An aspartate with a lysine close by marks this site on a serine/threonine protein kinase from a flowering plant (Magnoliopsida). The binder is a 79-residue miniprotein that meets the site mainly through helices 1 and 4. All structures and binding outcomes below come from computational prediction, not experiment.

Target sequence: MVFEYIPNGNLQEKLHERNNEVLPWKTRTVIAYQLAQAIEYLHEKCTLQIIHGDIKASNILLDERFNCKLCDFGSAKMGFSSTVMPPSCSRTTKQVMIGSPGYTDPHYLRTGLASKKNDVYSLGIIILELVTGMEAFCPERGQLLTSIMAPNLKAISEVGTAVEVAELVDPRLGGEFDLDEAKAMVSIAGLCLHQSPTVRPSASQIMQIMKEKMGSIDLLLSPAKDGRHK

Starting binder: SSVEKYIKYLLKNMEPKMDKEELKDILKFVEEFLKKLKEGSIDPEEFLEEELDKAKSGEGKFSENKILLIAHLYKFFKQ

Predicted structure:
């Protein structure tokens, strides 16, 4: 629909298509932060609290400066304004929020109850994609990234060794990444992918963790950076 | 096969919210779909799109879980 203003395409193309252009680590961390910021806006800042319902790499558009913009609100129309109303309104259960393979919250599949935390789950998948360079879903193998990553996420939550996280990072980066930031990203993804939606952090909590633990995000938010002159 | 693995994943997660009659209908659909796929008698993307169109028009009996399954399978093949 609004295809013409996406000069750098979408994240699926830039991260997963076979070409010689490797998305740099610092760009990946900024995309993760900006996506969390977009989700915070929908969930917490927008006058209507909106559940997107189909957050995935192909729905993240990249402008000329690689700022991310979330698109395709087709699933959101099915459950947004009425489902975030007071508990007396249960319209979410009357609409099917489709989602996409590899990104759909399994808790939503089990219960049929849409919530903001379904979007947080999808954010966690995208964060794993950004770190690993692996697709959320492999149709050739019928394999979910979460299935591949489950042992590693469990081990990291218990031990959190630098060697194990470094081995997860997209090898196309050739070691050009910040290990402390990679650890933070994987830790955040683990929180987002918790089986219980109520345990998952909010988008604003995710942004705060990124600010505290990721130097590139702290620098991004500096008044004097990126020609902002503030 | 990879599509059978994905169907098993979907059904495992969705089964707790299904009643017995809904599950039976969905399993019958899956069985017929996989048979047609193995026989090569359908283009899976076109077949699944037509089923979704029937659901939109109100033609046939489509529970919310069946629509969800069909839509995920459609996206499986469209990738």
């Amino acid at each position: 629909m609004v295809f013409e203003y996406i000069p750098n395409g979408n994240l699926q193309e830039k991260l997963h298509e076979r070409n010689n252009e490797v998305l740099p680590w610092k760009t990946r961390t900024v995309i993760a932060y900006q996506l969390a910021q977009a989700i915070e806006y929908l969930h917490e800042k927008c006058t209507l609290q909106i559940i997107h319902g189909d957050i995935k790499a192909s729905n993240i558009l990249l402008d000329e400066r690689f700022n991310c913009k979330l698109c395709d609100f087709g699933s959101a129309k099915m459950g947004f304004s009425s489902t975030v109303m007071p508990p007396s309104c249960s319209r979410t259960t009357k609409q099917v929020m489709i989602g996409s393979p590899g990104y759909t919250d399994p808790h939503y599949l089990r219960t049929g109850l849409a919530s903001k935390k379904n979007d947080v789950y999808s954010l966690g998948i995208i964060i794993l994609e950004l770190v690993t360079g692996m697709e959320a879903f492999c149709p050739e193998r019928g394999q979910l990234l979460t299935s591949i990553m489950a042992p590693n996420l469990k081990a990291i939550s218990e031990v959190g060794t630098a060697v194990e996280v470094a081995e997860l990072v997209d090898p196309r980066l050739g070691g050009e990444f910040d290990l402390d930031e990679a650890k933070a990203m994987v830790s955040i993804a683990g929180l987002c992918l918790h089986q219980s939606p109520t345990v998952r952090p909010s988008a604003s909590q995710i942004m705060q963790i990124m600010k505290e633990k990721m130097g590139s995000i702290d620098l991004l938010l500096s008044p004097a950076k990126d020609g902002r002159h503030k | 096969s990879s599509v059978e693995k994905y169907i098993k994943y979907l059904l495992k997660n969705m089964e707790p919210k299904m009643d017995k009659e809904e599950l039976k209908d969905i399993l019958k659909f899956v069985e017929e779909f996989l048979k047609k796929l193995k026989e090569g008698s359908i283009d899976p993307e076109e077949f699944l799109e037509e089923e979704l169109d029937k659901a939109k028009s109100g033609e046939g009996k489509f529970s919310e879980n069946k629509i969800l399954l069909i839509a995920h399978l459609y996206k499986f093949f469209k990738q």

Mutations are always in the binder, and the residues they are said to contact belong to the target. Each mutant is built on, and compared with, the incumbent, the best design so far.

## Mutant 1

p.Tyr6Ser and p.Tyr9Phe alter helix 1, where Tyr6 rests against target Pro101 and Phe137, and Tyr9 against Leu144. The mutant ranks far worse. No reliable binding mode emerges. Serine probably leaves a hydrophobic patch uncovered, though losing the Tyr9 hydroxyl may also matter.

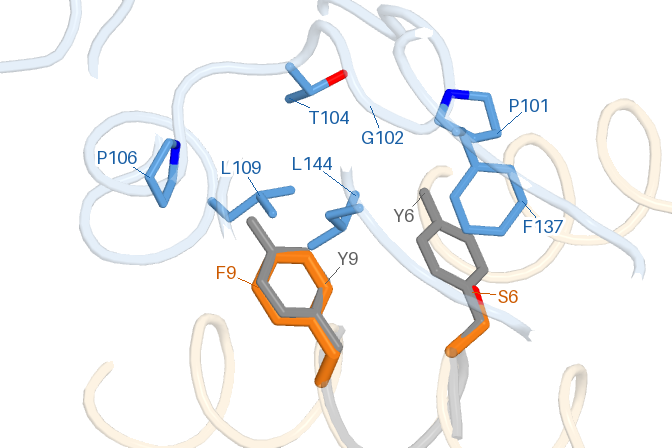
p.Tyr6Ser and p.Tyr9Phe overlaid on the earlier pose near Pro101, Phe137 and Leu144, with old side chains gray, new ones orange and target residues blue. Dashes in these pictures mark polar contacts in a single prediction; the description keeps to bonds found in a majority of the models.

## Mutant 2

p.Ser2Ala removes a hydrogen bond to the target's Pro139 backbone, while p.Lys17Arg replaces a lysine lying along Leu109 to Gly112. Predicted affinity is higher, and this mutant becomes the incumbent. Ala2 retains serine's contact with Arg141, and Arg17 retains lysine's hydrogen bond to the Leu109 backbone. Binder Leu10 now reaches Leu109 and His72 reaches Ile98, so closer overall packing may explain the gain.

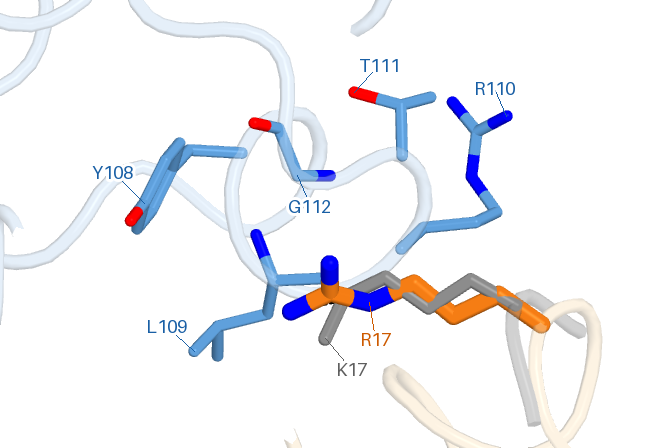
p.Lys17Arg beside target Leu109, Arg110, Thr111 and Gly112.

## Mutant 3

p.Ala2His enlarges the residue against target Arg141, and p.Tyr9Met replaces a ring touching Leu109 and Leu144. The predicted effect is strongly negative. His2 adds Gly142, but Met9 makes no lasting contact, suggesting that a flexible chain substitutes poorly for tyrosine.

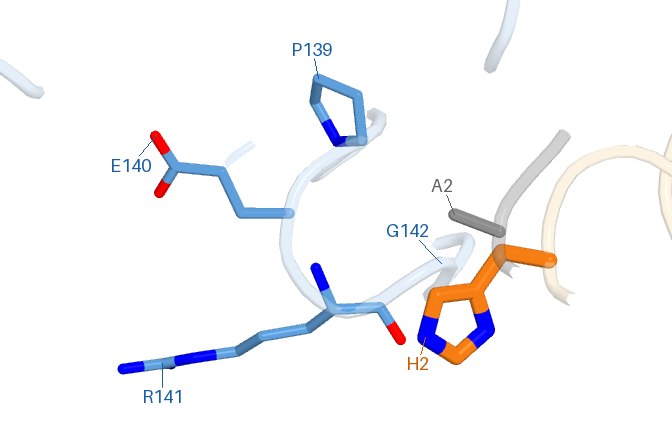
p.Ala2His near target Pro139, Arg141 and Gly142.

## Mutant 4

p.Tyr6Lys, p.Asn13Tyr and p.Ala71Leu change residues that touch, respectively, target Pro101 and Phe137, Leu109, and Ile98. By the score, the mutant is far inferior. Its placement is uncertain. A charge on the hydrophobic patch or crowding by either larger side chain could be responsible.

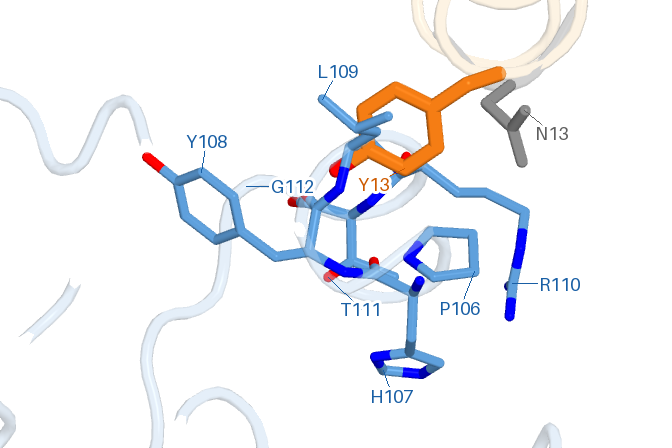
p.Asn13Tyr overlaid on the earlier pose near target Pro106, Leu109 and Arg110.

## Mutant 5

p.Met14Pro replaces a helix 1 contact with target Leu109. p.Lys75Ile replaces a helix 4 lysine that forms a salt bridge with Asp54, near Lys56, and hydrogen bonds to Ser100 and the Gly99 backbone. Predicted affinity is much lower, with no dependable pose. Isoleucine cannot supply those polar bonds, and proline may distort the helix.

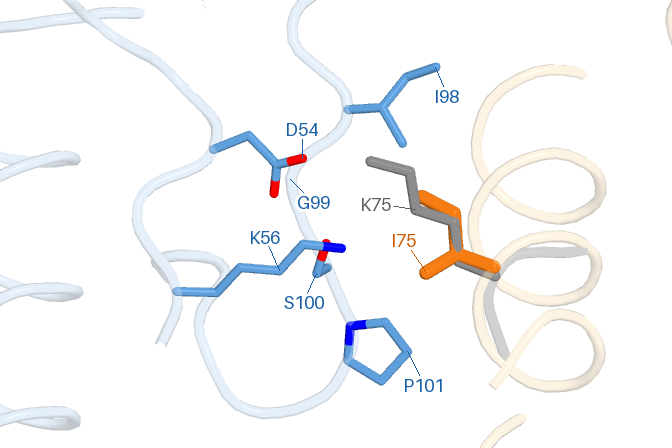
p.Lys75Ile overlaid on the earlier pose near target Asp54, Lys56, Gly99 and Ser100.

## Mutant 6

p.Asn13Ile changes a neighbor of target Leu109, and p.Arg17Glu reverses the charge of the residue bonded to its backbone. This pair ranks much worse. Ile13 spreads over Pro106, Leu109 and Arg110, but Glu17 keeps only Arg110, and binder His72 loses its hydrogen bond to Ile98. The lost backbone bonds plausibly outweigh the added packing.

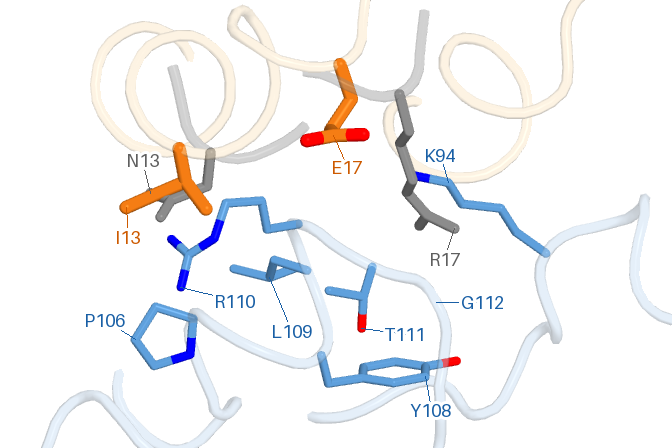
p.Asn13Ile and p.Arg17Glu near target Pro106, Leu109 and Arg110.

## Mutant 7

p.Val3Ile in helix 1 and p.Ile67Val in helix 4 affect residues without persistent target contacts. The predicted effect is positive, and both are carried forward. Ile3 still makes none, whereas Val67 meets target Val96. The shorter side chain may let helix 4 settle closer, although neither mutation is tested alone.

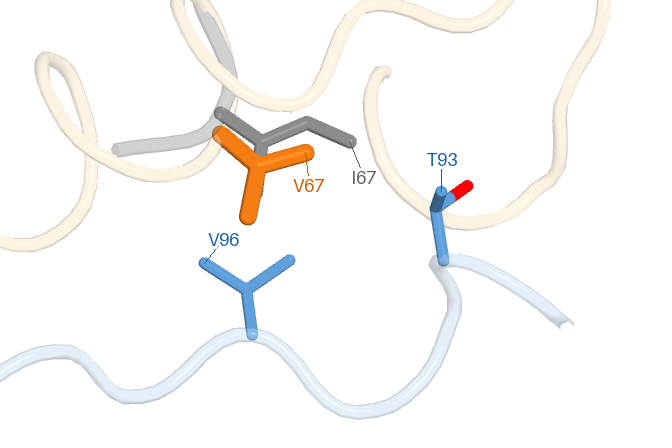
p.Ile67Val near target Thr93 and Val96.

## Mutant 8

p.Lys54Arg alters a helix 3 residue with no stable target contact. p.Leu68Ile changes one touching Ile98, Tyr108 and Leu109, and p.Ala71Gly removes a methyl group against Ile98. The mutant is superior by the score and takes over as incumbent. Ile68 lies against Val96 and Tyr108, Gly71 only grazes Ile98, and binder Val67 gains Ile98. Helix 4 may fit this hydrophobic surface better, but contacts are also lost, including Leu10 with target Leu109, and no single mutation can be credited.

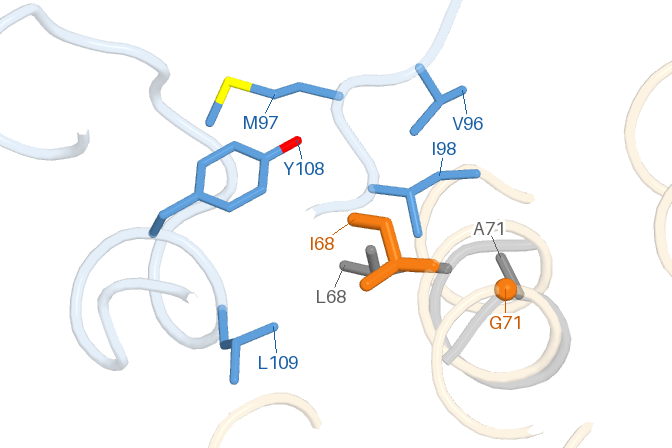
p.Leu68Ile and p.Ala71Gly near target Val96, Ile98, Tyr108 and Leu109.

## Mutant 9

p.Ile26Val shortens a helix 2 residue away from the interface, and p.Ile68Glu puts an acid against target Val96 and Tyr108. Predicted affinity falls sharply. Glu68 hydrogen bonds to Tyr108 and touches Val96 and Ile98, while binder Phe62 and Glu64 lose Lys94 and Val96, respectively. Partly burying a carboxylate probably costs more than the new bond returns.

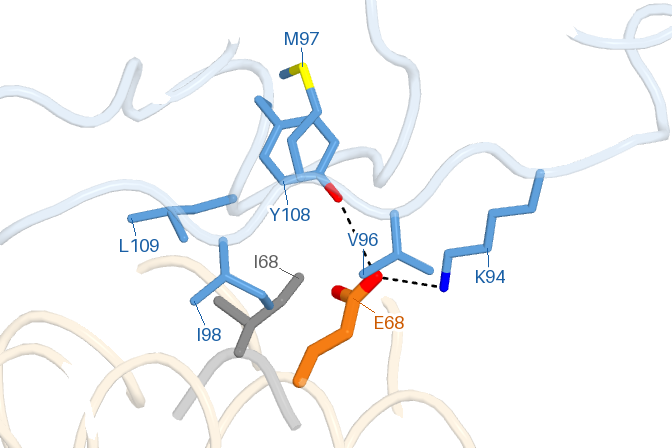
p.Ile68Glu among target Val96, Ile98 and Tyr108.

## Mutant 10

p.Val67Ile enlarges a contact with target Val96 and Ile98, and p.Lys75Gln neutralizes the partner of Asp54. The result ranks far worse and cannot be placed with confidence. Earlier designs dock with Ile67, so suspicion falls on glutamine, which can hydrogen bond but cannot form the salt bridge.

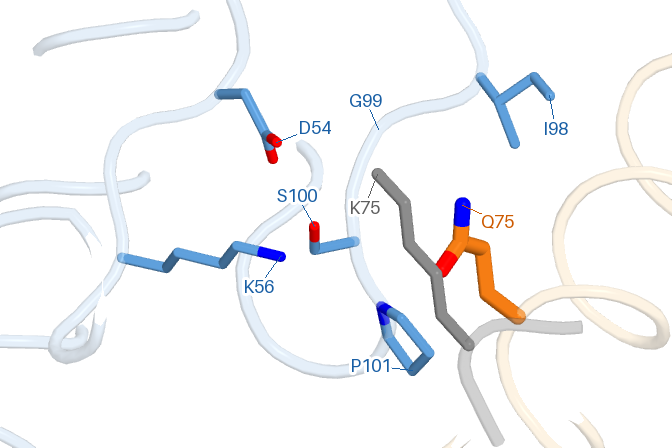
p.Lys75Gln overlaid on the earlier pose near target Asp54, Lys56 and Ser100.

## Mutant 11

p.Glu64Pro changes a helix 4 contact with target Val96. p.His72Phe replaces a ring that hydrogen bonds to Thr104 and the Ile98 backbone. The predicted effect is large and negative. Pro64 scarcely reaches Val96, and Phe72 touches Ile98, Gly99, Thr104 and Leu109 without either bond. Binder Lys75 also loses its bond to Gly99, suggesting that ring packing cannot replace this polar network.

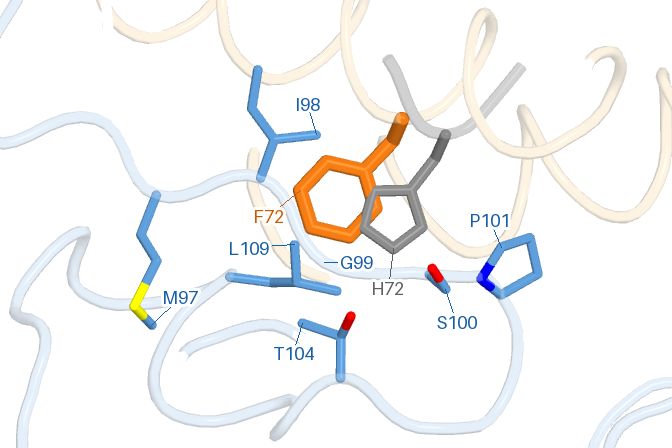
p.His72Phe near target Ile98, Gly99, Thr104 and Leu109.

## Mutant 12

p.Asn13Gln and p.Met14Glu change neighbors of target Leu109, of which Asn13 also hydrogen bonds to Arg110. p.Phe62Leu shrinks a loop residue against Lys94. The combination is markedly inferior by the score. Gln13 and Glu14 preserve their predecessors' contacts, but Leu62 lets go of Lys94, and binder Glu64 and Val67 leave Val96. That loosening, or an acid beside Leu109, may be the cause.

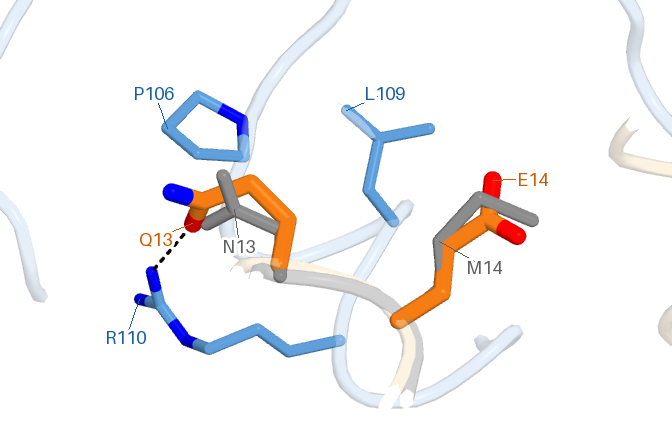
p.Asn13Gln and p.Met14Glu near target Pro106, Leu109 and Arg110.

## Mutant 13

p.Ile68Met replaces the branched contact with target Val96 and Tyr108, and p.Gly71Ala restores a methyl group near Ile98. Predicted affinity is far lower. Met68 trades Val96 for Leu109, Ala71 makes no steady contact, and binder Phe62, Glu64 and Val67 lose their hold on Lys94 and Val96. The extra length or bulk may displace the start of helix 4.

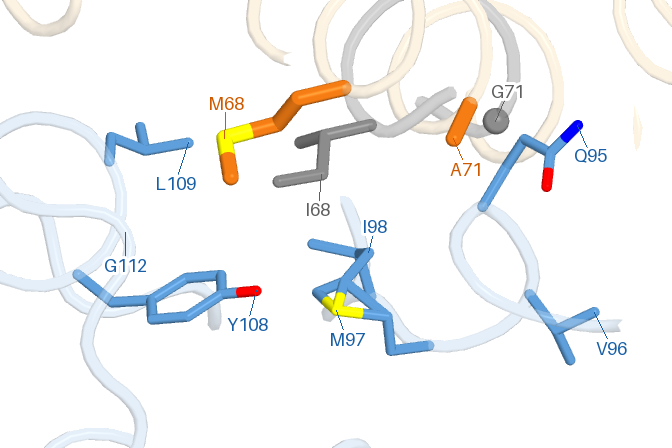
p.Ile68Met and p.Gly71Ala near target Val96, Ile98, Tyr108 and Leu109.

## Mutant 14

p.Tyr6Glu replaces the ring on target Pro101 and Phe137, p.Ser57Gln lengthens a residue brushing Thr92, and p.His72Asp replaces the partner of Ile98 and Thor104's hydroxyl. The mutant ranks much worse, and no convincing complex forms. Both acids probably suit these partly hydrophobic surroundings poorly, but their effects cannot be separated.

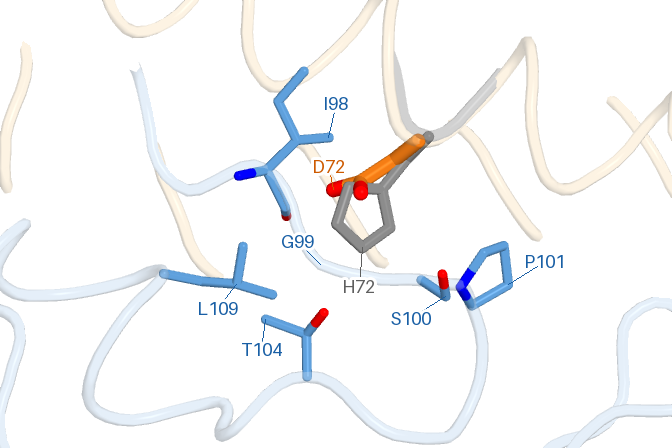
p.His72Asp overlaid on the earlier pose near target Ile98, Ser100 and Thr104.

## Mutant 15

p.Tyr9Met changes the contact with target Leu144, and p.Lys75Arg enlarges the cation paired with Asp54. The predicted effect is heavily negative. Arg75 keeps the salt bridge and the Gly99 bond but loses the Ser100 bond, while Met9 only skims Leu144. Charge alone may be insufficient at position 75, although Met9 also accompanies the decline in mutant 3.

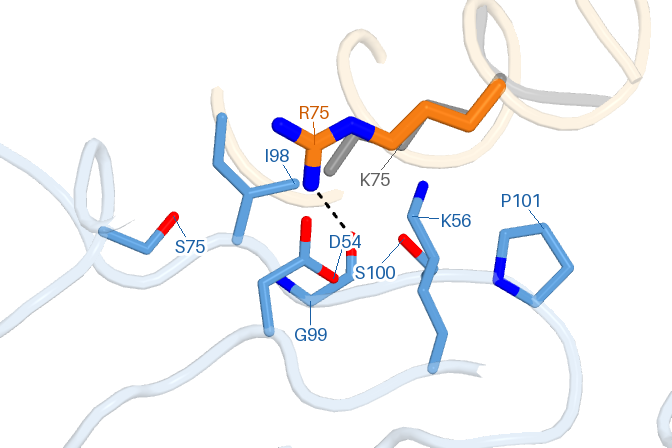
p.Lys75Arg near target Asp54, Lys56, Gly99 and Ser100.

## Mutant 16

p.Glu32Asp shortens a helix 2 residue outside the interface, and p.Ile68Glu changes the contact with target Val96 and Tyr108. By the score, this mutant is greatly inferior. Glu68 again hydrogen bonds to Tyr108, and binder Phe62 and Glu64 again lose their partners. The same decline with a different companion mutation implicates the glutamate.

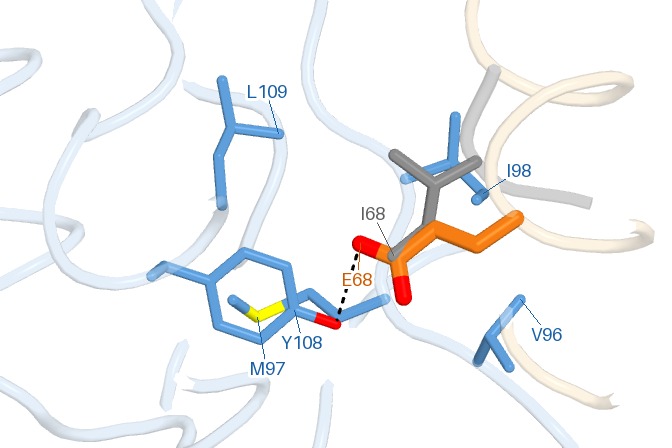
p.Ile68Glu near target Val96, Ile98 and Tyr108.

## The final design

Mutant 8 is the overall best, ranking far better than the start, with a confidently predicted interface. It carries p.Ser2Ala, p.Val3Ile, p.Lys17Arg, p.Lys54Arg, p.Ile67Val, p.Leu68Ile and p.Ala71Gly.

Final binder: SAIEKYIKYLLKNMEPRMDKEELKDILKFVEEFLKKLKEGSIDPEEFLEEELDRAKSGEGKFSENKVILIGHLYKFFKQ

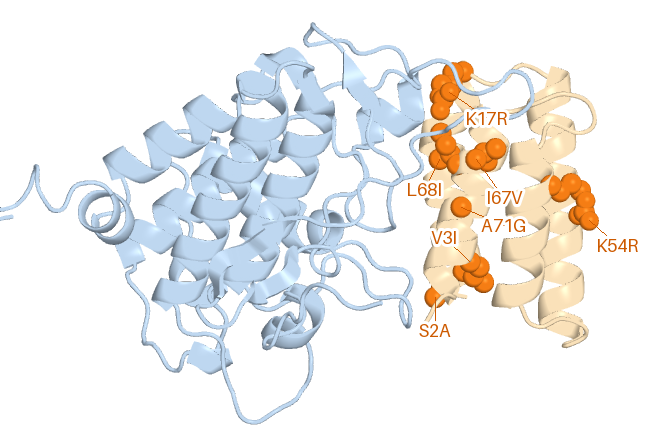
The final complex, with the target pale blue, the binder pale orange and side chains that differ from the start as orange spheres.

Because mutations always come in groups, preferences at single positions remain inferences. On helix 4, the predictions favor Lys75 for target Asp54, Gly99 and Ser100, and His72 for Thr104 and the Ile98 backbone. They favor compact, branched side chains at 67 and 68, with glycine at 71, over the target's Val96, Ile98 and Tyr108. On helix 1, they favor tyrosines at 6 and 9, covering target Pro101, Phe137 and Leu144, and a long hydrogen bond donor such as Arg17 for the Leu109 backbone. Binder Phe62 and Phe76 add aromatic contacts with Lys94 and with Phe137 and Pro139, respectively.

The predictions disfavor designs with acids at 6, 14, 17, 68 or 72, prolines in the contacting helices, methionine at 9, or any tested replacement of Lys75, even arginine.